The site on this PKD domain-containing protein from Pimelobacter posed a mixed chemical problem. It combined short stretches of strand with proline-rich loops, and its aliphatic and aromatic side chains lay among an aspartate and exposed backbone groups. A binder had to cover the nonpolar patches while finding partners for the polar atoms between them.

Target sequence: MRHTGAGGGGGDSPSASAPSAPAIILGAGACGAADGLADAIRGASEATFCPGTTPTQPTLTLADIRRAFAELPLPTPTLVIQPPDGVTLVNFDTNFYTAHTAPLTRTVTLLGQRVTIRATPAAYTWTYGDGAARTTADPGAPYPDLRVTHRYERKGVYRARLAVTYDGSYRVGQGGPWRAIPGRVTVAGAPQGLRAVEATPTLVGY

Starting nanobody (VHH) sequence: DVQLQESGGGLVQAGGSLRLSCAASGSILGMMNVGWWRQAPGKEREFVARIFNNGLSYLADSVKGRFTISIDSAENTLALQMNRLKPEDTAVYYCFAFRGRSYWGQGTQVTVSS

Predicted complex (target, then binder):
């Protein structure tokens, strides 16, 4: 068994437990009399964020959120094949599953706002290496609860792999509702080798 | 947890026969597969034979035609009948079972004298 320990510590933790609510600026306070707009001196614009006008501030868009979701460091799925030693029989129900079934939640800062993104596994695509593939909602299960199986019809060496497709949801700030992120993200795992061998007919006794 | 206990090892002359047995604390018929591996001195453990839960078996090429693997369901034991033994079959033989995880016995010594 191999583990690649990637410590994904994002270093953006400003005193995380500080009770600062994220600031959502709503109708920006009074017009900023002191701000750059005083620039009749320089012939600056008349602009104008006063009465009935709020200062323009960056608006978080769904495109920003979708980009953040697509860039999340989602874990590489771990495919488990049973039998586990890389050998199965021709026409045997070879079992496939993953323990990677839990949603992952990450908080990022986008345009000065805290956005929490939740990536939820929604589909599992099993590629068996013999040209067959299957997409399921079920993550499979360890033997004896055979939920995702495949039979190889010929002896040979195959490379099987699992890809997980995630749905995304987000919320801005603390406590708001979850909203859908359009578009899914798929993460593919490394292929695993598997050899299918022909069974020897033998008397199974007793 | 499943505990596996091998028996039946010993010294035998080349050309002879020996029967290994493996008792299990859990049902052998409930395993995805059960089998035998062996390890000669200075070598890595190598596959010998397996029975899968569909009743079919797979044997290493080096032992096909000489070894037979079987289950005695009444005794809940796995057996390996070894015929026409060769000095190259000398090794510690390990019982193996798989159900969600792998289980190994402690091993039994087989020595084939020329």
């Amino acid at each position: 068994m191999r583990h690649t320990g990637a410590g994904g510590g994002g270093g953006d933790s400003p005193s995380a437990s500080a009770p600062s609510a994220p600031a959502i600026i709503l109708g920006a306070g009074a017009c900023g009399a002191a701000d750059g707009l005083a620039d009749a001196i320089r012939g600056a614009s008349e602009a104008t964020f006063c009465p009935g006008t709020t200062p323009t501030q960056p608006t978080l868009t769904l495109a920003d959120i979708r980009r953040a979701f697509a860039e999340l460091p989602l874990p590489t799925p771990t495919l488990v094949i049973q039998p586990p030693d890389g050998v199965t029989l021709v026409n045997f129900d070879t079992n496939f599953y993953t323990a990677h079934t839990a949603p992952l939640t990450r908080t990022v800062t986008l345009l000065g706002q805290r956005v929490t993104i939740r990536a939820t596994p929604a589909a599992y695509t099993w590629t068996y290496g013999d040209g067959a593939a299957r997409t399921t909602a079920d993550p499979g299960a360890p033997y004896p609860d055979l939920r995702v199986t495949h039979r190889y019809e010929r002896k040979g060496v195959y490379r099987a792999r699992l890809a997980v497709t995630y749905d995304g949801s987000y919320r801005v700030g603390q406590g708001g509702p979850w909203r859908a992120i359009p578009g899914r993200v798929t993460v593919a795992g490394a292929p695993q080798g598997l050899r299918a061998v022909e069974a020897t007919p033998t008397l199974v006794g007793y | 947890d499943v505990q596996l206990q091998e028996s039946g090892g010993g010294l035998v002359q080349a050309g002879g026969s020996l029967r290994l047995s493996c008792a299990a604390s859990g049902s052998i018929l409930g395993m995805m597969n059960v089998g035998w591996w062996r390890q000669a001195p200075g070598k890595e453990r190598e596959f010998v034979a397996r029975i899968f839960n569909n009743g079919l078996s797979y044997l290493a090429d080096s032992v096909k035609g000489r070894f037979t693997i079987s289950i005695d369901s009444a005794e809940n034991t796995l057996a390996l009948q070894m015929n026409r033994l060769k000095p190259e079959d000398t090794a510690v033989y390990y019982c193996f079972a798989f159900r969600g995880r792998s289980y190994w016995g402690q091993g039994t010594q087989v020595t084939v004298s020329s």

All structures and binding outcomes here came from computational prediction, not from measurement. Residues are numbered sequentially along each chain, without an antibody numbering scheme. Every mutation was made in the binder, on the best design so far, called the incumbent.

## Trial 1: G55D

G55, in CDR2, had no persistent contact with the target. With G55D, the incumbent was predicted to remain the better binder by far. The variant could not be placed reliably on the target. Glycine permits backbone angles that other residues resist, so aspartate may have distorted the loop.

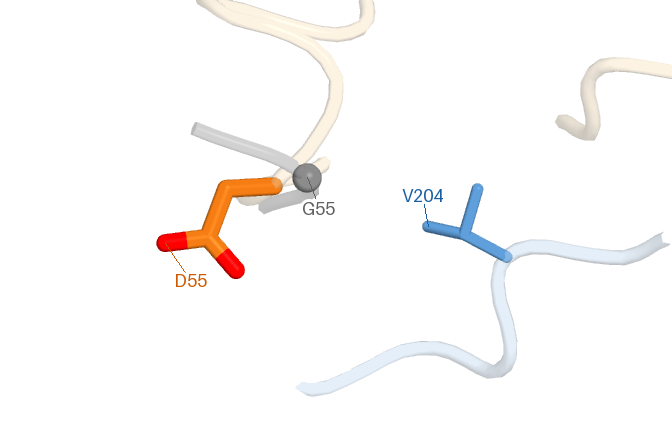
G55D overlaid on the earlier design's pose near target V204, with the old side chain in gray, the new one in orange and target residues in blue. Throughout, dashed lines are the polar contacts of just the one model drawn; the description keeps to bonds found in a majority of the models.

## Trial 2: N54M

N54, in CDR2, rested against target F92. Introducing N54M severely impaired predicted binding, and no dependable binding mode emerged. Methionine might seem a natural partner for an aromatic ring, but the short, polar asparagine may also have been shaping the turn.

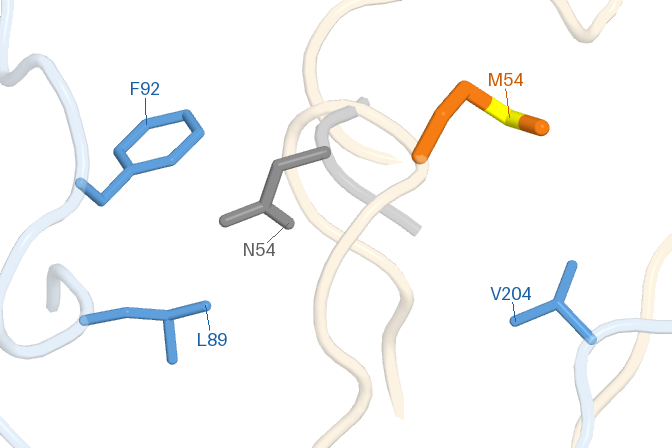
N54M overlaid on the earlier design's pose, with target L89, F92 and V204.

## Trial 3: F98V

F98, in CDR3, lay against target Q82 and P84. F98V came out as a predicted regression from the incumbent. Valine kept only the P84 contact, and binder R99 lost target P144, although binder M31 gained a backbone hydrogen bond to target Y143. A short, β-branched side chain probably covered too little of this patch.

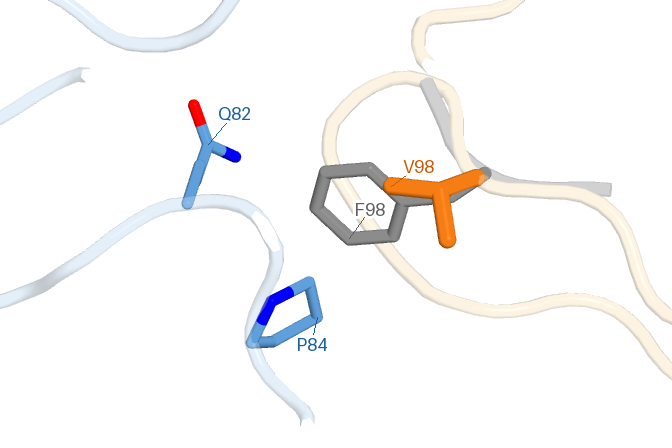
F98V with target Q82 and P84.

## Trial 4: M32V

M32, in CDR1, touched target Q82, P83, F92 and Y143. I read M32V as a large loss for predicted binding. The complex was too uncertain to assign contacts. Methionine's long, flexible chain had linked separate parts of the site, which valine probably could not span.

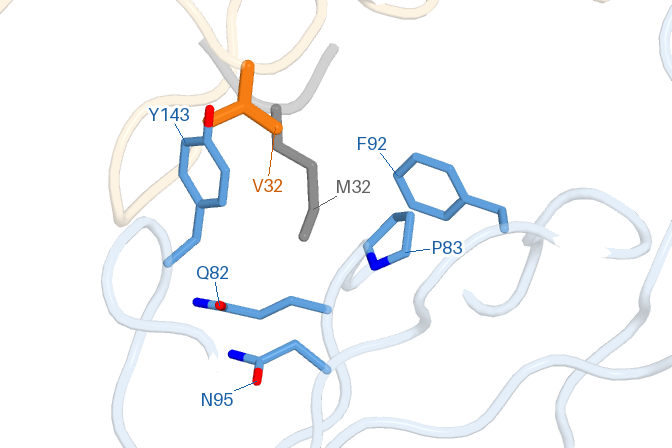
M32V overlaid on the earlier design's pose, with target Q82, P83, F92, N95 and Y143.

## Trial 5: N54W

N54W put an indole in place of the asparagine lying on target F92. The computed verdict was strongly detrimental, with no trustworthy placement of the binder. As with methionine, extra nonpolar surface did not make up for losing asparagine, which suggested a constraint of space or loop shape.

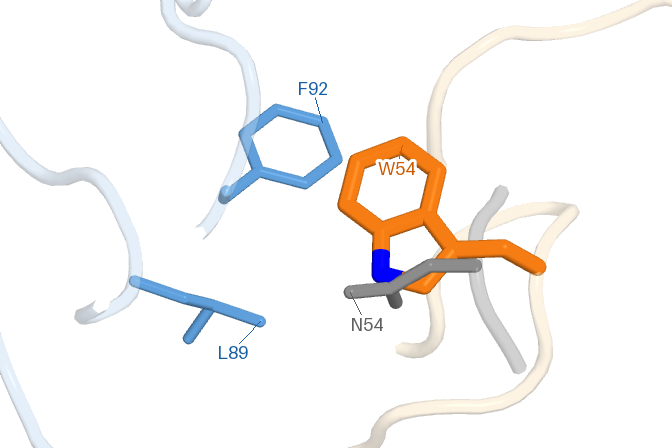
N54W overlaid on the earlier design's pose, with target L89 and F92.

## Trial 6: S57F

S57, in CDR2, paired backbone to backbone with target T200, and also hydrogen-bonded to that residue's backbone and to target T202. Against S57F, the incumbent was predicted to bind far better. The variant found no convincing position on the target. A rigid, nonpolar ring may have obstructed the close approach that backbone pairing requires.

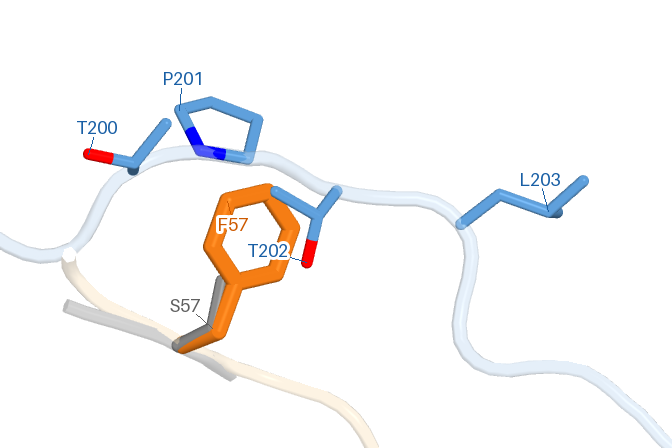
S57F overlaid on the earlier design's pose, with target T200, P201, T202 and L203.

## Trial 7: F98L

F98L replaced the CDR3 ring that touched target Q82 and P84 with an aliphatic chain. Once introduced, it improved predicted binding, and the variant became the incumbent.

L98 sat against target P83 and P84. Elsewhere, binder W37 met target D85, binder R50 hydrogen-bonded to the backbone of target V87, and binder Y58 reached the same valine. Leucine extends further than valine but is less bulky than phenylalanine, so it may have fitted the proline pair while letting neighbouring parts of the binder settle closer.

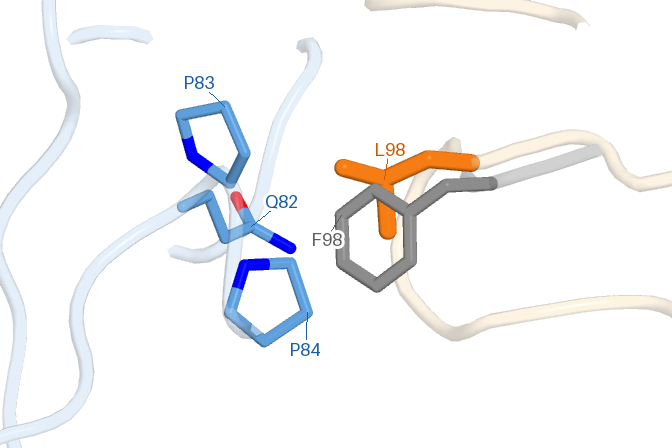
F98L with target Q82, P83 and P84.

## Trial 8: N54Q

N54Q lengthened the side chain beside target F92 by one methylene while keeping its amide. The prediction was a steep regression from the incumbent, and the binding mode was unresolved. An amide alone was evidently not enough, pointing to asparagine's exact length or backbone preferences.

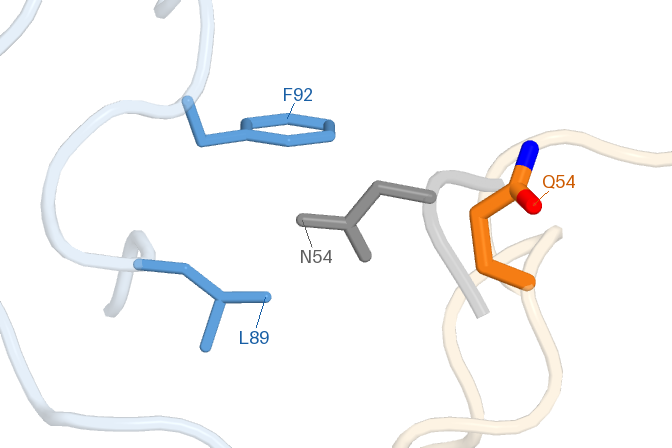
N54Q with target L89 and F92.

## Trial 9: F52L

F52, in CDR2, lay against target P83, L89 and F92. As I saw it, F52L was a major loss for predicted binding. No reliable complex was obtained. Leucine preserved the hydrophobic character, but probably lacked the broad, flat face needed to cover this cluster.

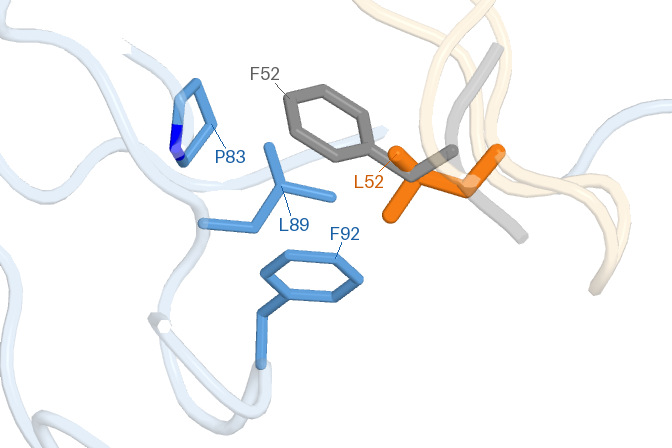
F52L overlaid on the earlier design's pose, with target P83, L89 and F92.

## Trial 10: R50Y+S57A+Y58W

All three positions were in CDR2. R50 formed a salt bridge with target D85 and a hydrogen bond to the V87 backbone. S57 hydrogen-bonded to target T200 and T202, and Y58 touched target V87 and V197.

The modelled verdict on R50Y+S57A+Y58W was heavily detrimental, leaving the binder's position uncertain. Losing the charge pair was a plausible cause, but it could not be separated from removing the hydroxyl or enlarging the ring.

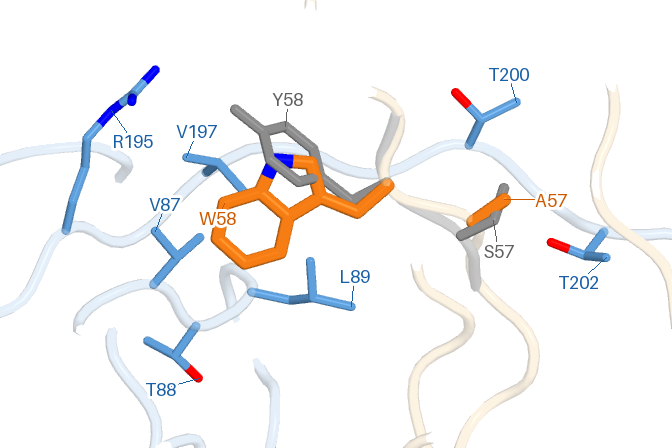
Y58W and S57A overlaid on the earlier design's pose, with target V87, L89, V197, T200 and T202.

## Trial 11: M31W

M31, in CDR1, only grazed target Y143. With M31W, the incumbent stayed far ahead in predicted binding. Tryptophan also just brushed Y143, while binder R99 lost its backbone hydrogen bond to target Q82 and its packing against Y143 and P144. The bulky ring may have displaced CDR3 without adding useful contact of its own.

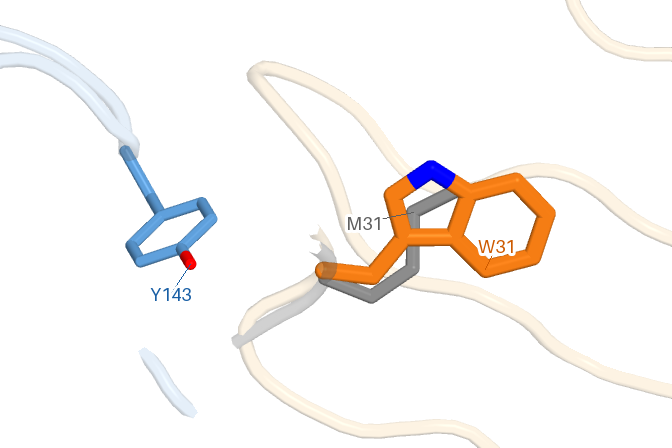
M31W with target Y143.

## Trial 12: Y58H

Y58 lay across target V87 and V197. Introducing Y58H improved predicted binding, and it was carried forward in the new incumbent. Histidine kept V197 and gave up V87, so the contacts did not explain the gain. A smaller, more polar ring may simply have been easier to accommodate.

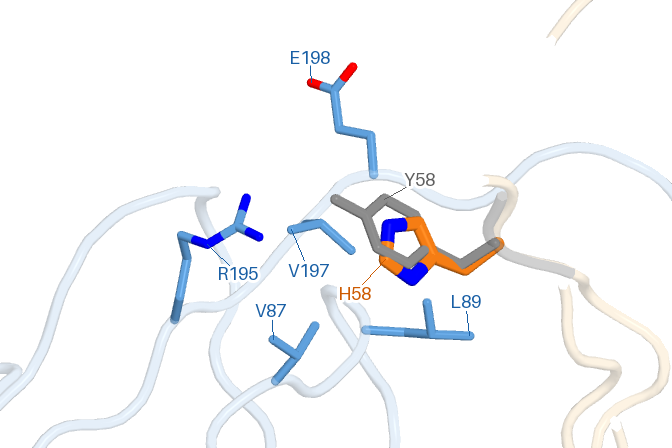
Y58H with target V87, L89, R195, V197 and E198.

## Trial 13: I51V+N54A+L56Y

In CDR2, I51 touched target T202, N54 touched target F92, and L56 touched target A199. I51V+N54A+L56Y was computed to be a large regression from the incumbent.

V51 kept its contact, A54 scarcely reached F92, and Y56 spread over target A199, T200 and P201. Binder S70 gained packing with target L203, and binder I71 paired with its backbone. The added contacts thus did not translate into better predicted binding. Earlier substitutions made N54A a suspect, though it was not tested alone.

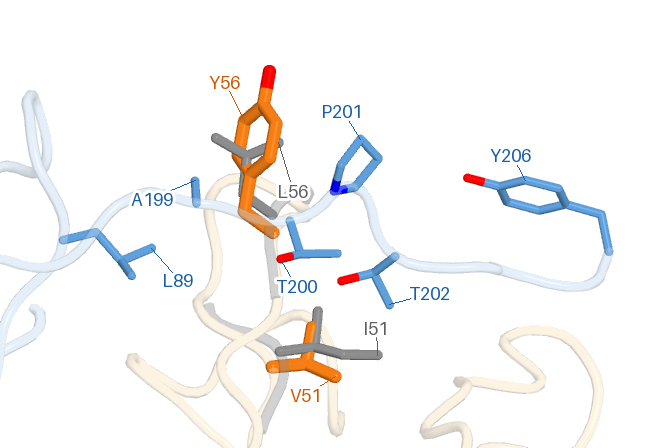
L56Y and I51V with target L89, A199, T200, P201 and T202.

## Trial 14: N33L

N33, in CDR1, made only glancing contact with target P83. To my eye, N33L was a non-event for predicted binding, and the incumbent was retained. Leucine packed against P83, but binder M32 lost that proline and binder W37 lost target D85. The gain and the losses may have cancelled.

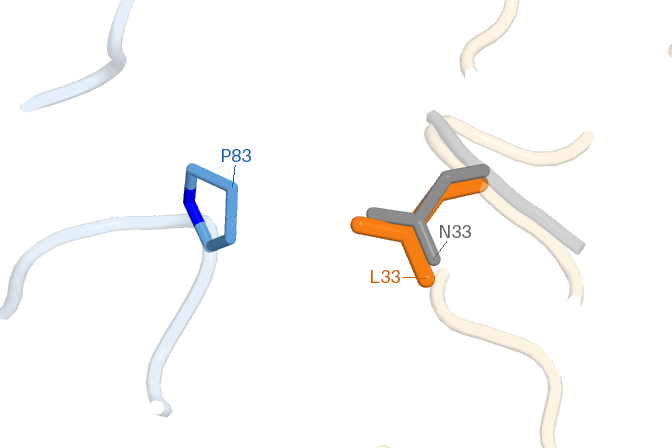
N33L with target P83.

## Trial 15: G55T

In the current incumbent, the backbone of G55 hydrogen-bonded to target T202. The predicted verdict on G55T was sharply detrimental, with no credible docked arrangement. Neutral threonine had now fared like charged aspartate, which suggested that the loop needed glycine's conformational freedom or lack of a side chain.

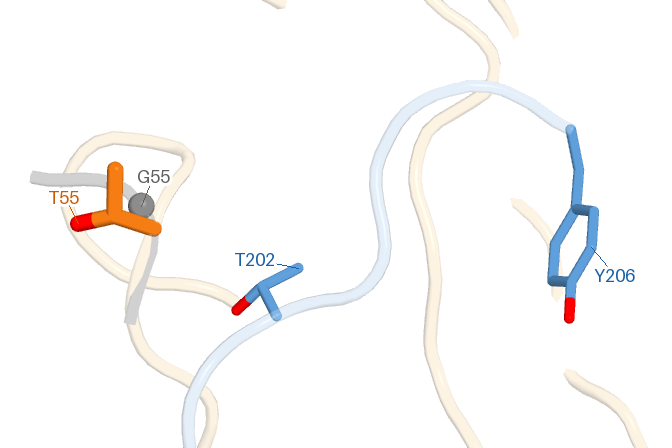
G55T with target T202 and Y206.

## Trial 16: G30D+N33L+S57R

In CDR1, the G30 backbone hydrogen-bonded to target Y143 and N33 skimmed target P83. In CDR2, S57 paired with the backbone of target T200 and made a further hydrogen bond to it. G30D+N33L+S57R was predicted to outperform the incumbent, and all three mutations were carried forward.

D30 and R57 preserved the main-chain hydrogen bonds, though the serine's additional bond disappeared, and L33 settled against P83. Binder L56 gained target L89, while binder L59, through its backbone, and K64 engaged target T200. Binder M32, W37 and I51 lost target P83, D85 and T202, respectively.

N33L alone had made little difference, so the gain presumably involved one or both of the other mutations, possibly together with it. Neither new charge formed a salt bridge with the target. Arginine also showed that position 57 could hold a large residue, perhaps because its flexible chain could bend away where phenylalanine could not.

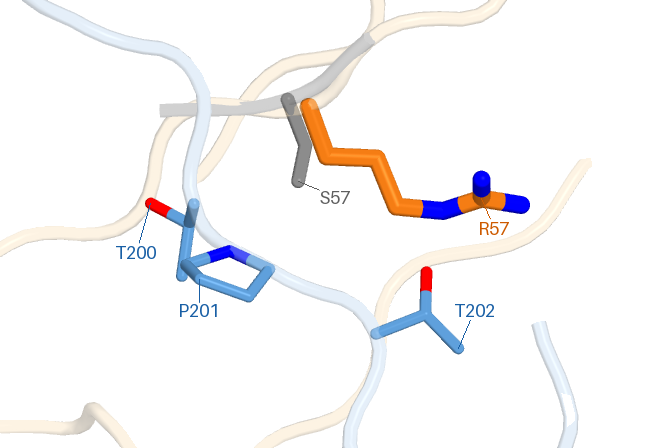
S57R with target T200, P201 and T202.

## Trial 17: L59F+G100D+S102F

L59, in CDR2, touched target T200 and hydrogen-bonded to it through its backbone. In CDR3, G100 paired backbone to backbone with target Y143, and S102 lightly touched target P84. Introducing L59F+G100D+S102F greatly impaired predicted binding.

F59 kept the packing but lost the hydrogen bond. The D100 backbone bonded to target Q82 instead of Y143, F102 lay on P84, and binder M31 gained a backbone hydrogen bond to target Y143. Disrupting two existing backbone links may have outweighed the additions, but no single mutation could be blamed.

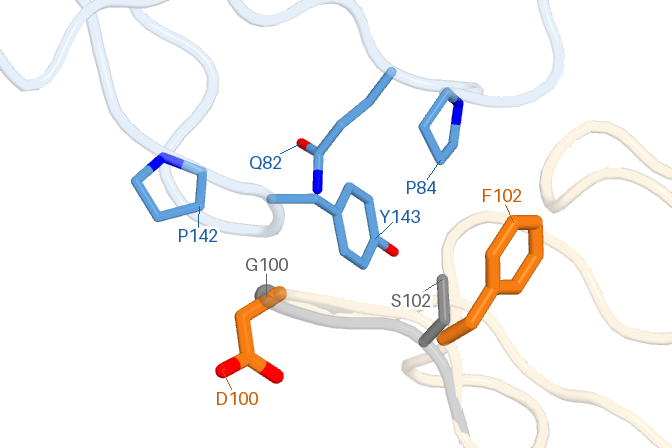
G100D and S102F with target Q82, P84, P142 and Y143.

## What the target favored

The best design overall came from trial 16 and carried G30D+N33L+S57R+Y58H+F98L. It was predicted to bind far better than the starting nanobody, with a confidently modelled interface.

Final sequence: DVQLQESGGGLVQAGGSLRLSCAASGSILDMMLVGWWRQAPGKEREFVARIFNNGLRHLADSVKGRFTISIDSAENTLALQMNRLKPEDTAVYYCFALRGRSYWGQGTQVTVSS

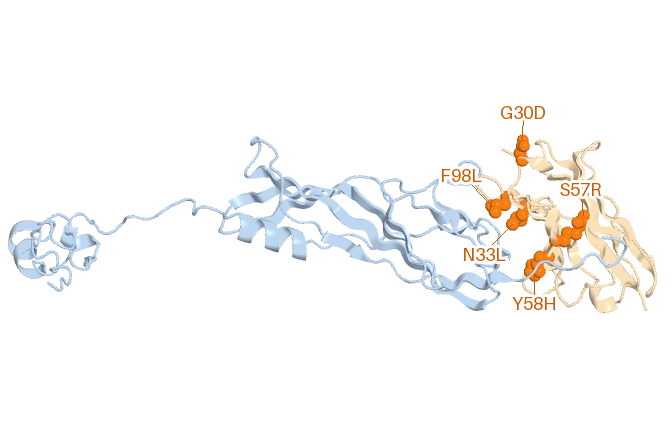
The whole final complex, with the target in pale blue, the binder in pale orange and the side chains that differ from the start as orange spheres.

The predictions favored a nonpolar core of closely matched shapes. In the binder, that meant long, flexible M32 against target Q82, F92 and Y143, aromatic F52 against target L89 and F92, and medium-sized L98 against target P84. Compact H58 was preferred to tyrosine on target V197. Binder L33 and L56 added packing on target P83 and on L89 and A199, respectively, without a demonstrated benefit of their own.

Polar links surrounded this core. Binder R50 paired with target D85 and the V87 backbone, although its contribution was never isolated. The backbones of binder R57 and L59 held target T200, and binder D30, N53, R99 and G100 gathered around target Y143.

Above all, the predictions favored keeping binder N54 and G55, since every variant that altered either fared far worse. They also argued against valine at binder positions 32 and 98, leucine at 52, tryptophan at 31 and phenylalanine at 57. Added bulk or extra contacts were poor guides to predicted binding, and the favored designs fitted the nonpolar patches while preserving the CDR2 turn and the backbone hydrogen bonds to target T200 and Y143.